The target is Immunity protein 50 of a polymorphic toxin system, from Actinomycetota.

Target sequence: MPKLEIASDEAWLDCLGVSPKAEDISGDEYVRELRIPVTDAEQVQITWDVTEDSVRVCHHRDGRIVFDLFREMATLLTVAKTGLGAELIIESGSNGWSGRARIQVSPAVSIEDTLLRS

Starting minibinder sequence: GKPGKSQTLNVQYDPDDDNIVYVKQYDDNKGELLLEKEMTLEELFELQEDLFDLFFEEASEEQKPHVRFKRKYRYDSANNDASMTVKFSYN

Computed backbone of the complex, before any changes:
């Protein structure tokens, strides 16, 4: 059974105007991909794998990855509207640590990533 | 108890080489620059992991639940300016 809870396709469409699809590279239906255009030259790519409980966030500019965040033991990937934009939340953790990443994609790409370890 | 500790990495991405960053490491308690170095992303990743582990090992048992890693990444497309701050702390 998958542990990673993902926002519904409707939530992605409502908040961001885009829908997830199978990742082009892997071809596996368990690996899903969301591409969020930010400008003509920028996009934020989010991929997740519900069999491995992983989420990856890449910020692309002019065909280059300029930021790459990978999280294992993810438990939640959500999206919600915030004022005039949208915010994604990734929660992760196991015994001895927890983490939370917050991603905004407009008006500029901003990623805040916090890890707490005990 | 033991006093808190905080350090910050200010990271500036090279606009022409996406594998190169310019890092300044500060002792936030003393306001002192500890390191200023050009490095690869791999070296930055290793530094981040090493510092987080060091902060956790240094923290007292009472402080360990408060060891925190926080990272803010931001890209300013108007100036092709990617930067990041990374903070390690316990209190």

All structures and outcomes described here are a model's predictions, and none has been measured in an experiment.

What does S77T, in a binder loop, do to the starting design?

Result: Predicted binding is about the same. Ser77 only grazes the target's Glu42, whereas threonine packs against it and forms a hydrogen bond. The added contacts bring no clear benefit, so the starting design remains the reference, the best design so far, from which each mutant is made and against which it is judged.

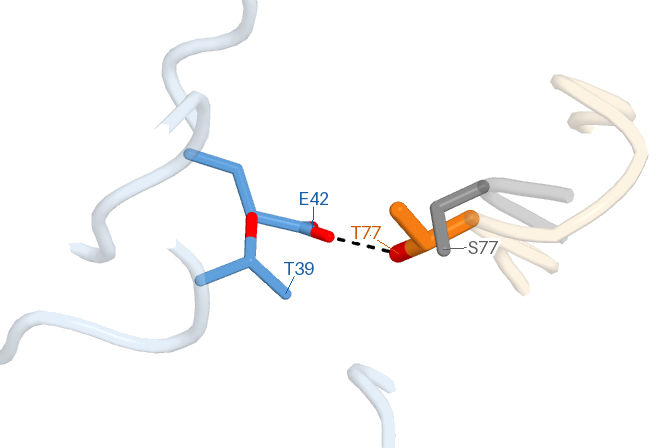
S77T beside target Thr39 and Glu42, with the old side chain in gray, the new one in orange and target residues in blue. Here and below, any dashes link polar atoms that lie close in one sampled model; the text counts only contacts that most of the models share.

How does Y73V, in the binder's fourth strand, fare?

Result: It is predicted to weaken binding and is dropped. Tyr73 hydrogen-bonds to target His59, packs against Phe67 and Ile111, and pairs its backbone with Ile111. With valine, the model cannot place the binder reliably, perhaps because the short side chain cannot cover this largely hydrophobic patch.

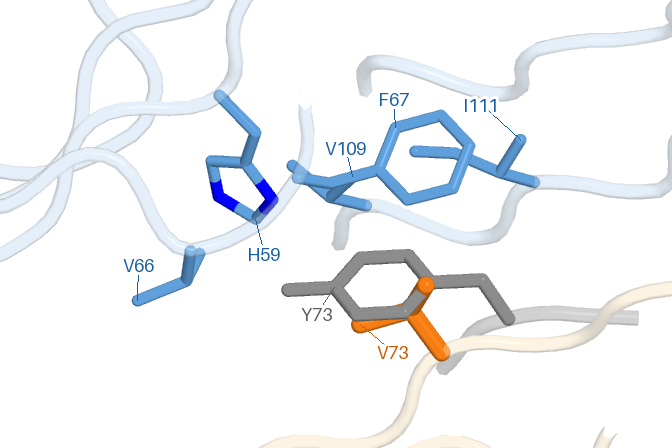
Y73V with target His59, Val66, Phe67, Val109 and Ile111.

What happens when Y13F removes a hydroxyl from the first strand?

Result: The modelled interaction hardly changes, and the reference stays. Tyr13 brushes target Val66 and Phe67, while phenylalanine brushes only Val66. Elsewhere, binder Asp16 gains a backbone hydrogen bond to target Arg64. The hydroxyl seems dispensable in this design.

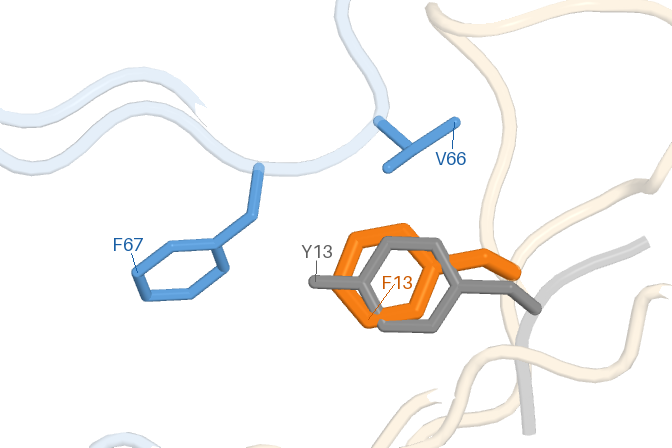
Y13F near target Val66 and Phe67.

What about K70E, a charge reversal in the fourth strand?

Result: Predicted binding is stronger, and this mutant becomes the reference. Lys70 makes only glancing contact with target Glu112, Asp113 and Thr114, while glutamate settles against Thr114. That packing may help, but the contacts do not explain why a negative charge is favored near acidic target residues.

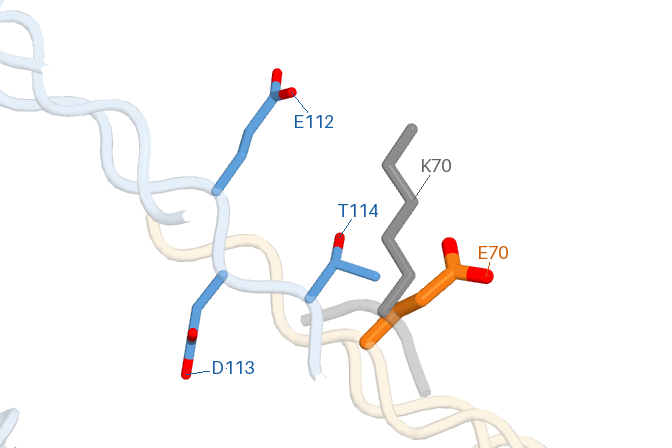
K70E alongside target Glu112, Asp113 and Thr114.

How does the complex respond to H66T, in the loop before that strand?

Result: The mutation is predicted to stabilize the complex greatly and is carried forward. His66 scarcely reaches target Arg117, whereas threonine packs against Leu116. Its small, branched side chain may fit better beside the leucine. The gain comes even though binder Phe52 loses its packing on target Trp97.

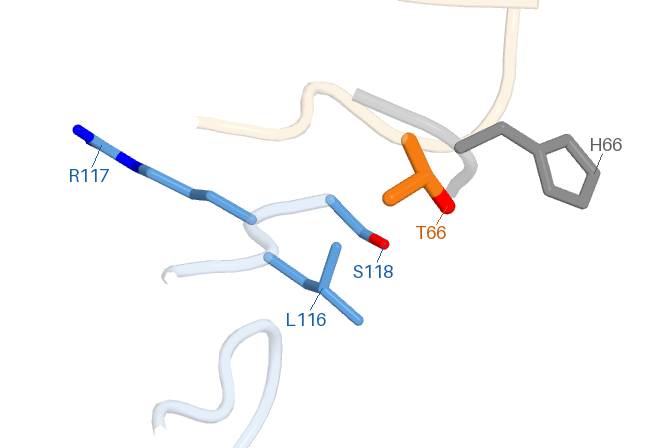
H66T with target Leu116, Arg117 and Ser118.

What do the loop mutation D18E and the fourth-strand mutations R71L and Y73R do together?

Result: The modelled interaction gets weaker, so none is kept. Binder Asp18 packs against target Arg61, Arg64 and Val66 and forms a salt bridge with Arg61, but Glu18 finds no lasting partner.

The binder also adopts a different pose. The backbone at its position 71 moves from target Asp113 to Leu115, and position 73 moves from Ile111 to Asp113. Arg73 takes over the salt bridge to Asp113, but gives up the tyrosine's packing and lies near the target's like-charged Arg71. Losing the ring is a plausible cause, though this mutant cannot separate the three mutations.

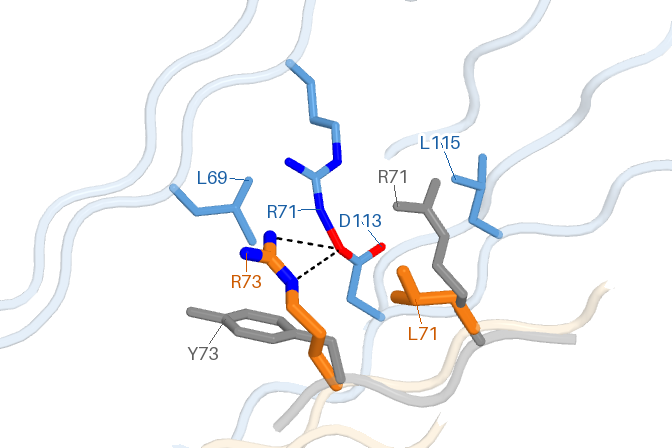
Y73R and R71L near target Leu69, Arg71, Asp113 and Leu115, with the old binder overlaid on the new pose.

What does Y73V do now that the binder carries Glu70 and Thr66?

Result: This mutant is far less likely to bind, by the model, and Tyr73 stays. Valine loses the hydrogen bond to target His59 and the packing on His59, Phe67, Val109 and Ile111. The pose shifts, its backbone pairs with Asp113 instead of Ile111, and binder Tyr13 and Asp18 lose contacts too. The tyrosine appears to help hold the paired strands in register.

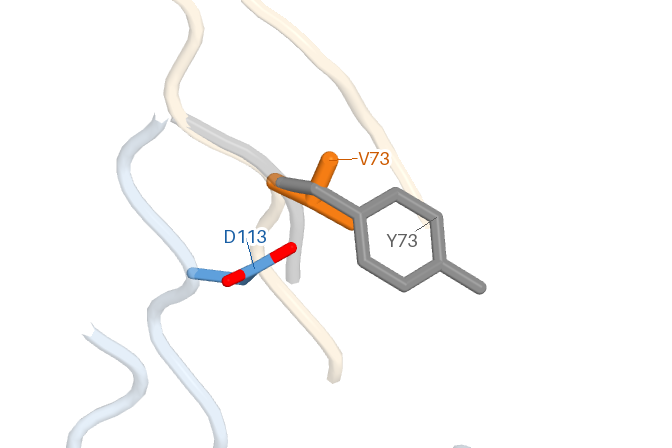
Y73V by target Asp113, with the old binder overlaid on the new pose.

And R74T, one position along the strand?

Result: Predicted binding is essentially unchanged, so the mutation is not kept. Both side chains only skim target Val109 and Ser110. Other contacts come and go: binder Asp53 gains a salt bridge to target Arg117, for example, while binder Glu70 loses its packing on Thr114.

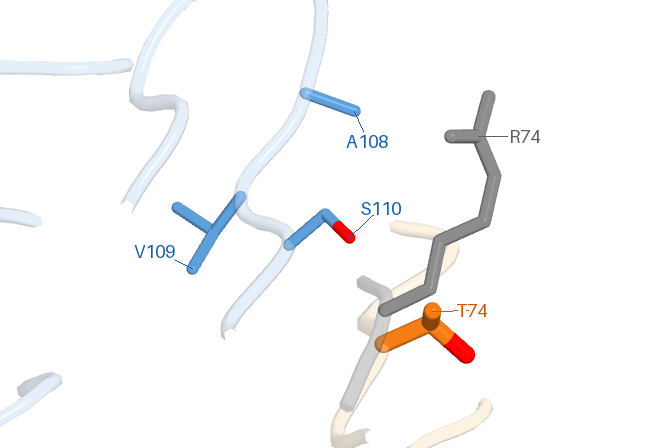
R74T near target Ala108, Val109 and Ser110.

What is the effect of Y75A, further along the same strand?

Result: It is predicted to destabilize the complex and is set aside. Tyr75 packs against target Glu42, His59 and Arg61 and hydrogen-bonds to Arg61. Alanine retains only the backbone pairing with Val109. Despite some new contacts elsewhere, binder Tyr13 and Asp18 also lose touch with target Val66. A methyl group is probably too small for this site.

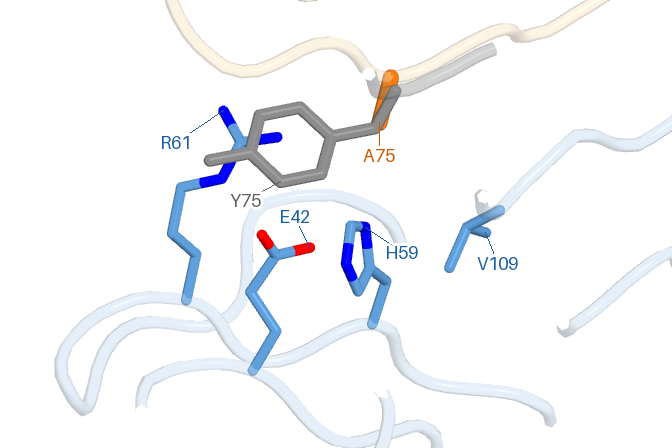
Y75A with target Glu42, His59, Arg61 and Val109.

How does L41K, in the binder's first helix, turn out?

Result: The modelled interaction gets much stronger, making this the new reference. Leu41 hardly meets target Ile65 and Val66, but lysine hydrogen-bonds to the backbone of both. Its long side chain likely delivers an amino group to exposed carbonyl oxygens, which leucine cannot satisfy. Among other adjustments, target Val66 gains packing from binder Tyr73 and loses contacts with Tyr13 and Asp18.

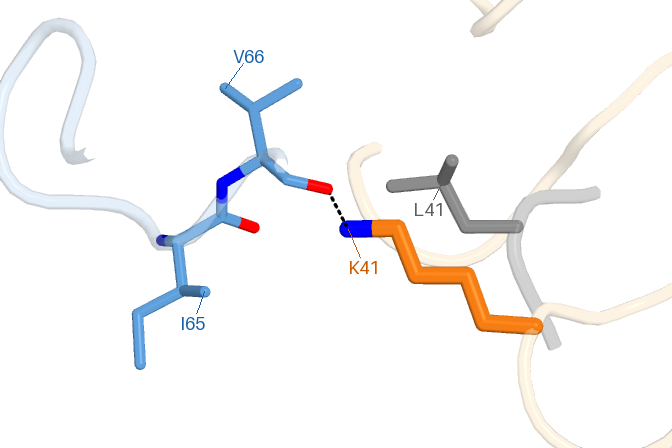
L41K beside target Ile65 and Val66.

What comes of combining the loop mutations D18P and S77P with F69M in the fourth strand?

Result: The trio is predicted to strengthen binding, and all three join the reference. Pro18 gives up aspartate's salt bridge with target Arg64 but extends its packing from Arg64 to Ile65 and Val66, while binder Asp17 picks up the bridge. Met69 keeps phenylalanine's backbone pairing and packing with target Leu115. Pro77, like serine, touches the target only lightly. The change around Pro18 is suggestive, but no single mutation can be credited.

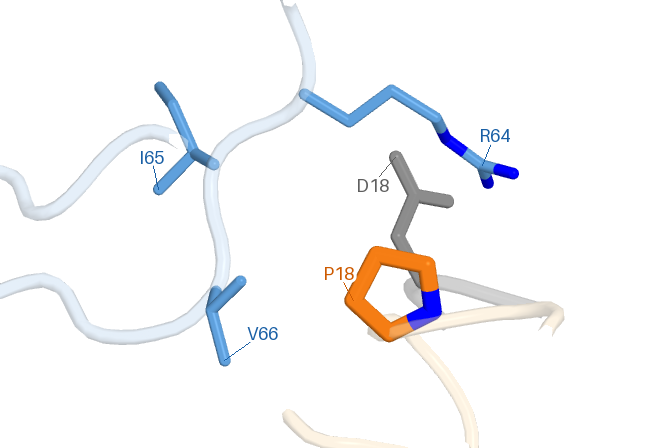
D18P with target Arg64, Ile65 and Val66.

How about T66L in the loop, together with E70P and K72M in the fourth strand?

Result: Predicted binding is far weaker, and the reference stands. Thr66 packs against target Leu116 and hydrogen-bonds to Ser118, whereas Leu66 holds no consistent contact. Pro70 and Met72 turn light touches into packing on target Thr114 and Glu112, respectively, yet binder Tyr13, Asp17 and Pro18 all lose contacts. Losing threonine may matter, and proline, which lacks a backbone NH, may distort the strand, but these effects are not isolated.

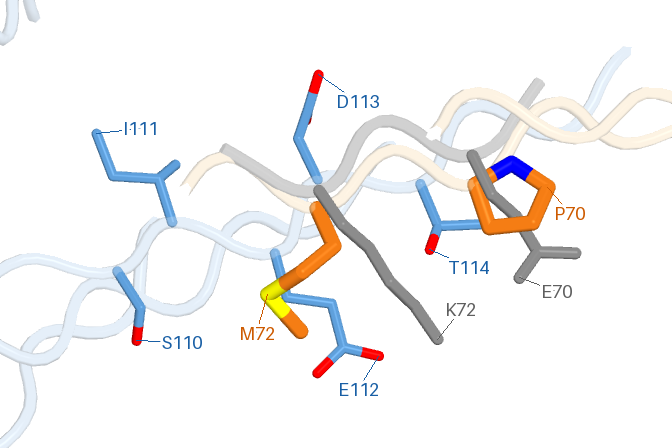
K72M and E70P opposite target residues Ser110 through Thr114.

Does F56K, in the first helix, make a difference?

Result: Predicted binding stays level, and Phe56 remains. The ring lies against target Arg117 and Ser118, while lysine packs on Arg117 alone. An aromatic side chain does not seem necessary here.

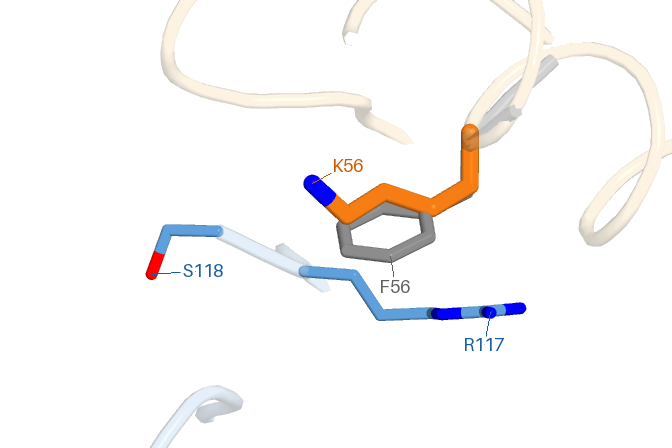
F56K next to target Arg117 and Ser118.

What follows from R71K in the binder's fourth strand?

Result: The mutant is about as likely to bind, by the model, and is not adopted. Lysine keeps the backbone pairing with target Asp113 but loses the salt bridge to it. It also avoids the close approach to the target's own Arg71, so lost attraction and relieved repulsion may cancel.

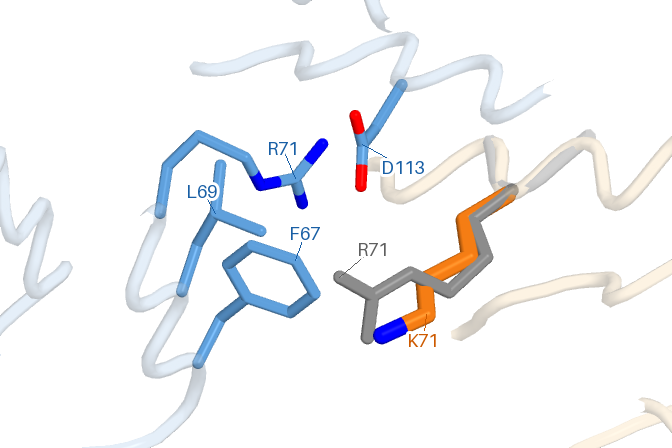
Binder mutation R71K with target Phe67, Leu69, Arg71 and Asp113.

What does N80E do in the fifth strand?

Result: There is little change in predicted binding, and the reference holds. Asn80 rests against target Arg61, while glutamate makes only slight contact and forms no salt bridge despite its complementary charge.

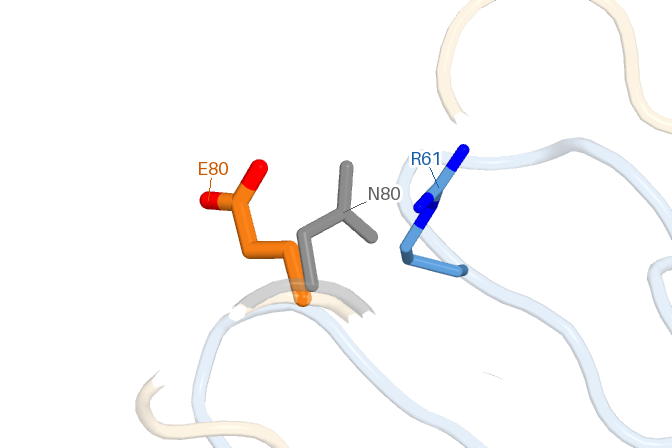
N80E beside target Arg61.

What if F52Y adds a hydroxyl in the first helix?

Result: The modelled interaction is much the same, so Phe52 stays. Either ring packs against target Leu115 and Arg117, and the hydroxyl finds no hydrogen-bond partner on the target. Binder Asp17 loses its salt bridge to target Arg64 without an evident penalty.

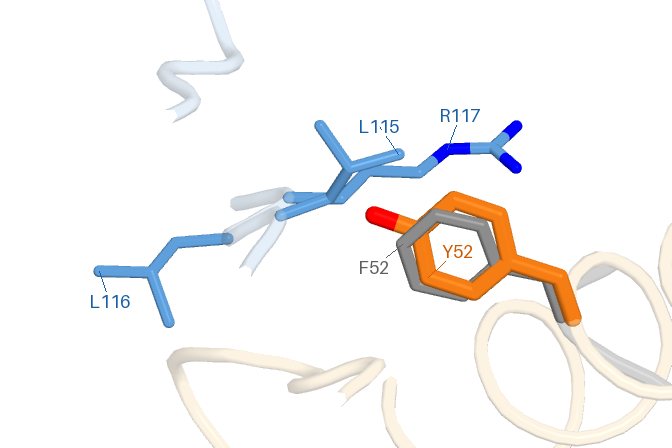
F52Y with target Leu115, Leu116 and Arg117.

How does the fourth-strand mutation Y75M compare?

Result: The complex is predicted to be about as stable, and the reference keeps Tyr75. Methionine preserves the packing on target Glu42, His59 and Arg61 and the backbone pairing with Val109. Taken with the alanine mutant, this suggests that the site needs bulk and reach more than an aromatic ring.

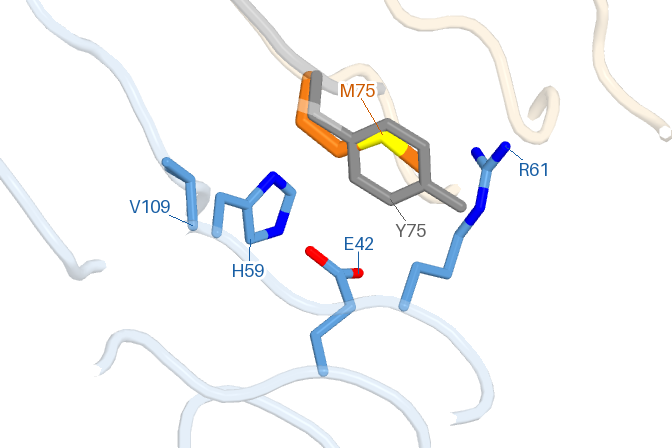
Y75M among target Glu42, His59, Arg61 and Val109.

What happens with N80D, a shorter acidic side chain in the fifth strand?

Result: Predicted binding is similar, and the mutation is left out. Aspartate keeps asparagine's packing on target Arg61 and adds a salt bridge. Meanwhile the bridge from binder Asp17 to target Arg64 disappears, which may offset the addition.

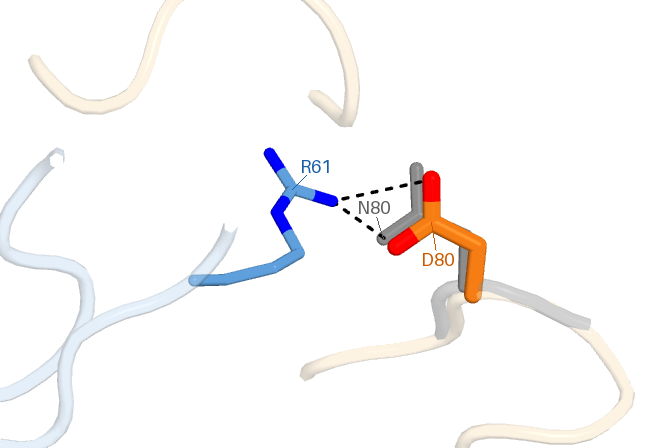
N80D beside target Arg61.

How does a negative charge in the first helix, F56E, play out?

Result: The modelled interaction holds steady, and the reference is unchanged. Glutamate keeps phenylalanine's packing on target Arg117 and adds a salt bridge, but loses Ser118. Binder Arg68 also stops packing on target Thr114. Position 56 thus appears to tolerate aromatic, positive and negative side chains.

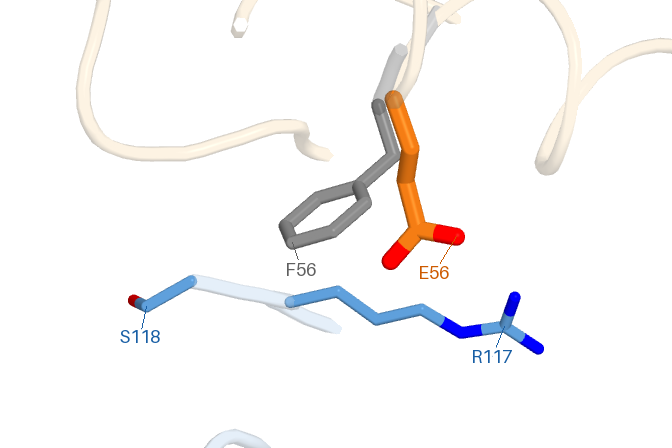
F56E next to target Arg117 and Ser118.

The best design in the series carries D18P, L41K, H66T, F69M, K70E and S77P. Its predicted binding is far stronger than that of the starting design, and its interface is modelled with confidence.

Final sequence: GKPGKSQTLNVQYDPDDPNIVYVKQYDDNKGELLLEKEMTKEELFELQEDLFDLFFEEASEEQKPTVRMERKYRYDPANNDASMTVKFSYN

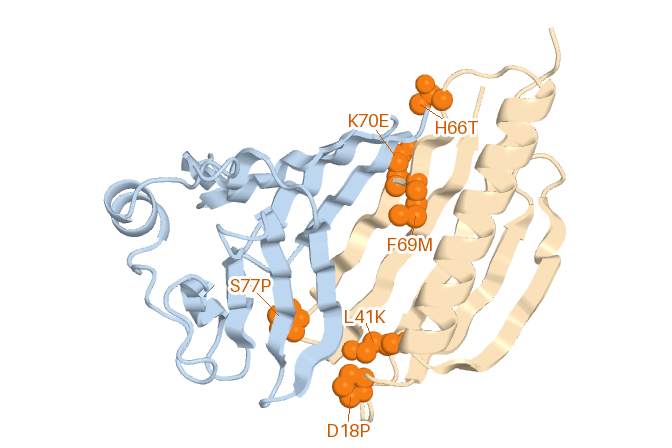
The whole final complex, with the target in pale blue, the binder in pale orange and side chains that differ from the start as orange spheres.

So what does this target want from a binder? The predictions favor a strand paired in register with the target's C-terminal stretch, with binder positions 67, 69, 71, 73 and 75 making backbone hydrogen bonds to target Arg117, Leu115, Asp113, Ile111 and Val109. Along it, they favor tyrosine at 73, to reach target His59 and cover the hydrophobic patch around Phe67, and a substantial side chain such as tyrosine or methionine at 75.

The largest predicted gains come from threonine at binder position 66, against target Leu116, and lysine at 41, donating hydrogen bonds to the backbone of target Ile65 and Val66. Glutamate is preferred to lysine at binder position 70, while Pro18, Met69 and Pro77 are supported only as a set. Binder positions 13, 52, 56, 74 and 80 accept the substitutions tried, as does 71 with lysine, and new salt bridges at 56 or 80 bring no clear gain.

The model disfavors shrinking binder Tyr73 to valine or Tyr75 to alanine. It also disfavors two combinations: D18E with R71L and Y73R, which shifts the strand register, and T66L with E70P and K72M, which removes the threonine and puts a proline in the pairing strand.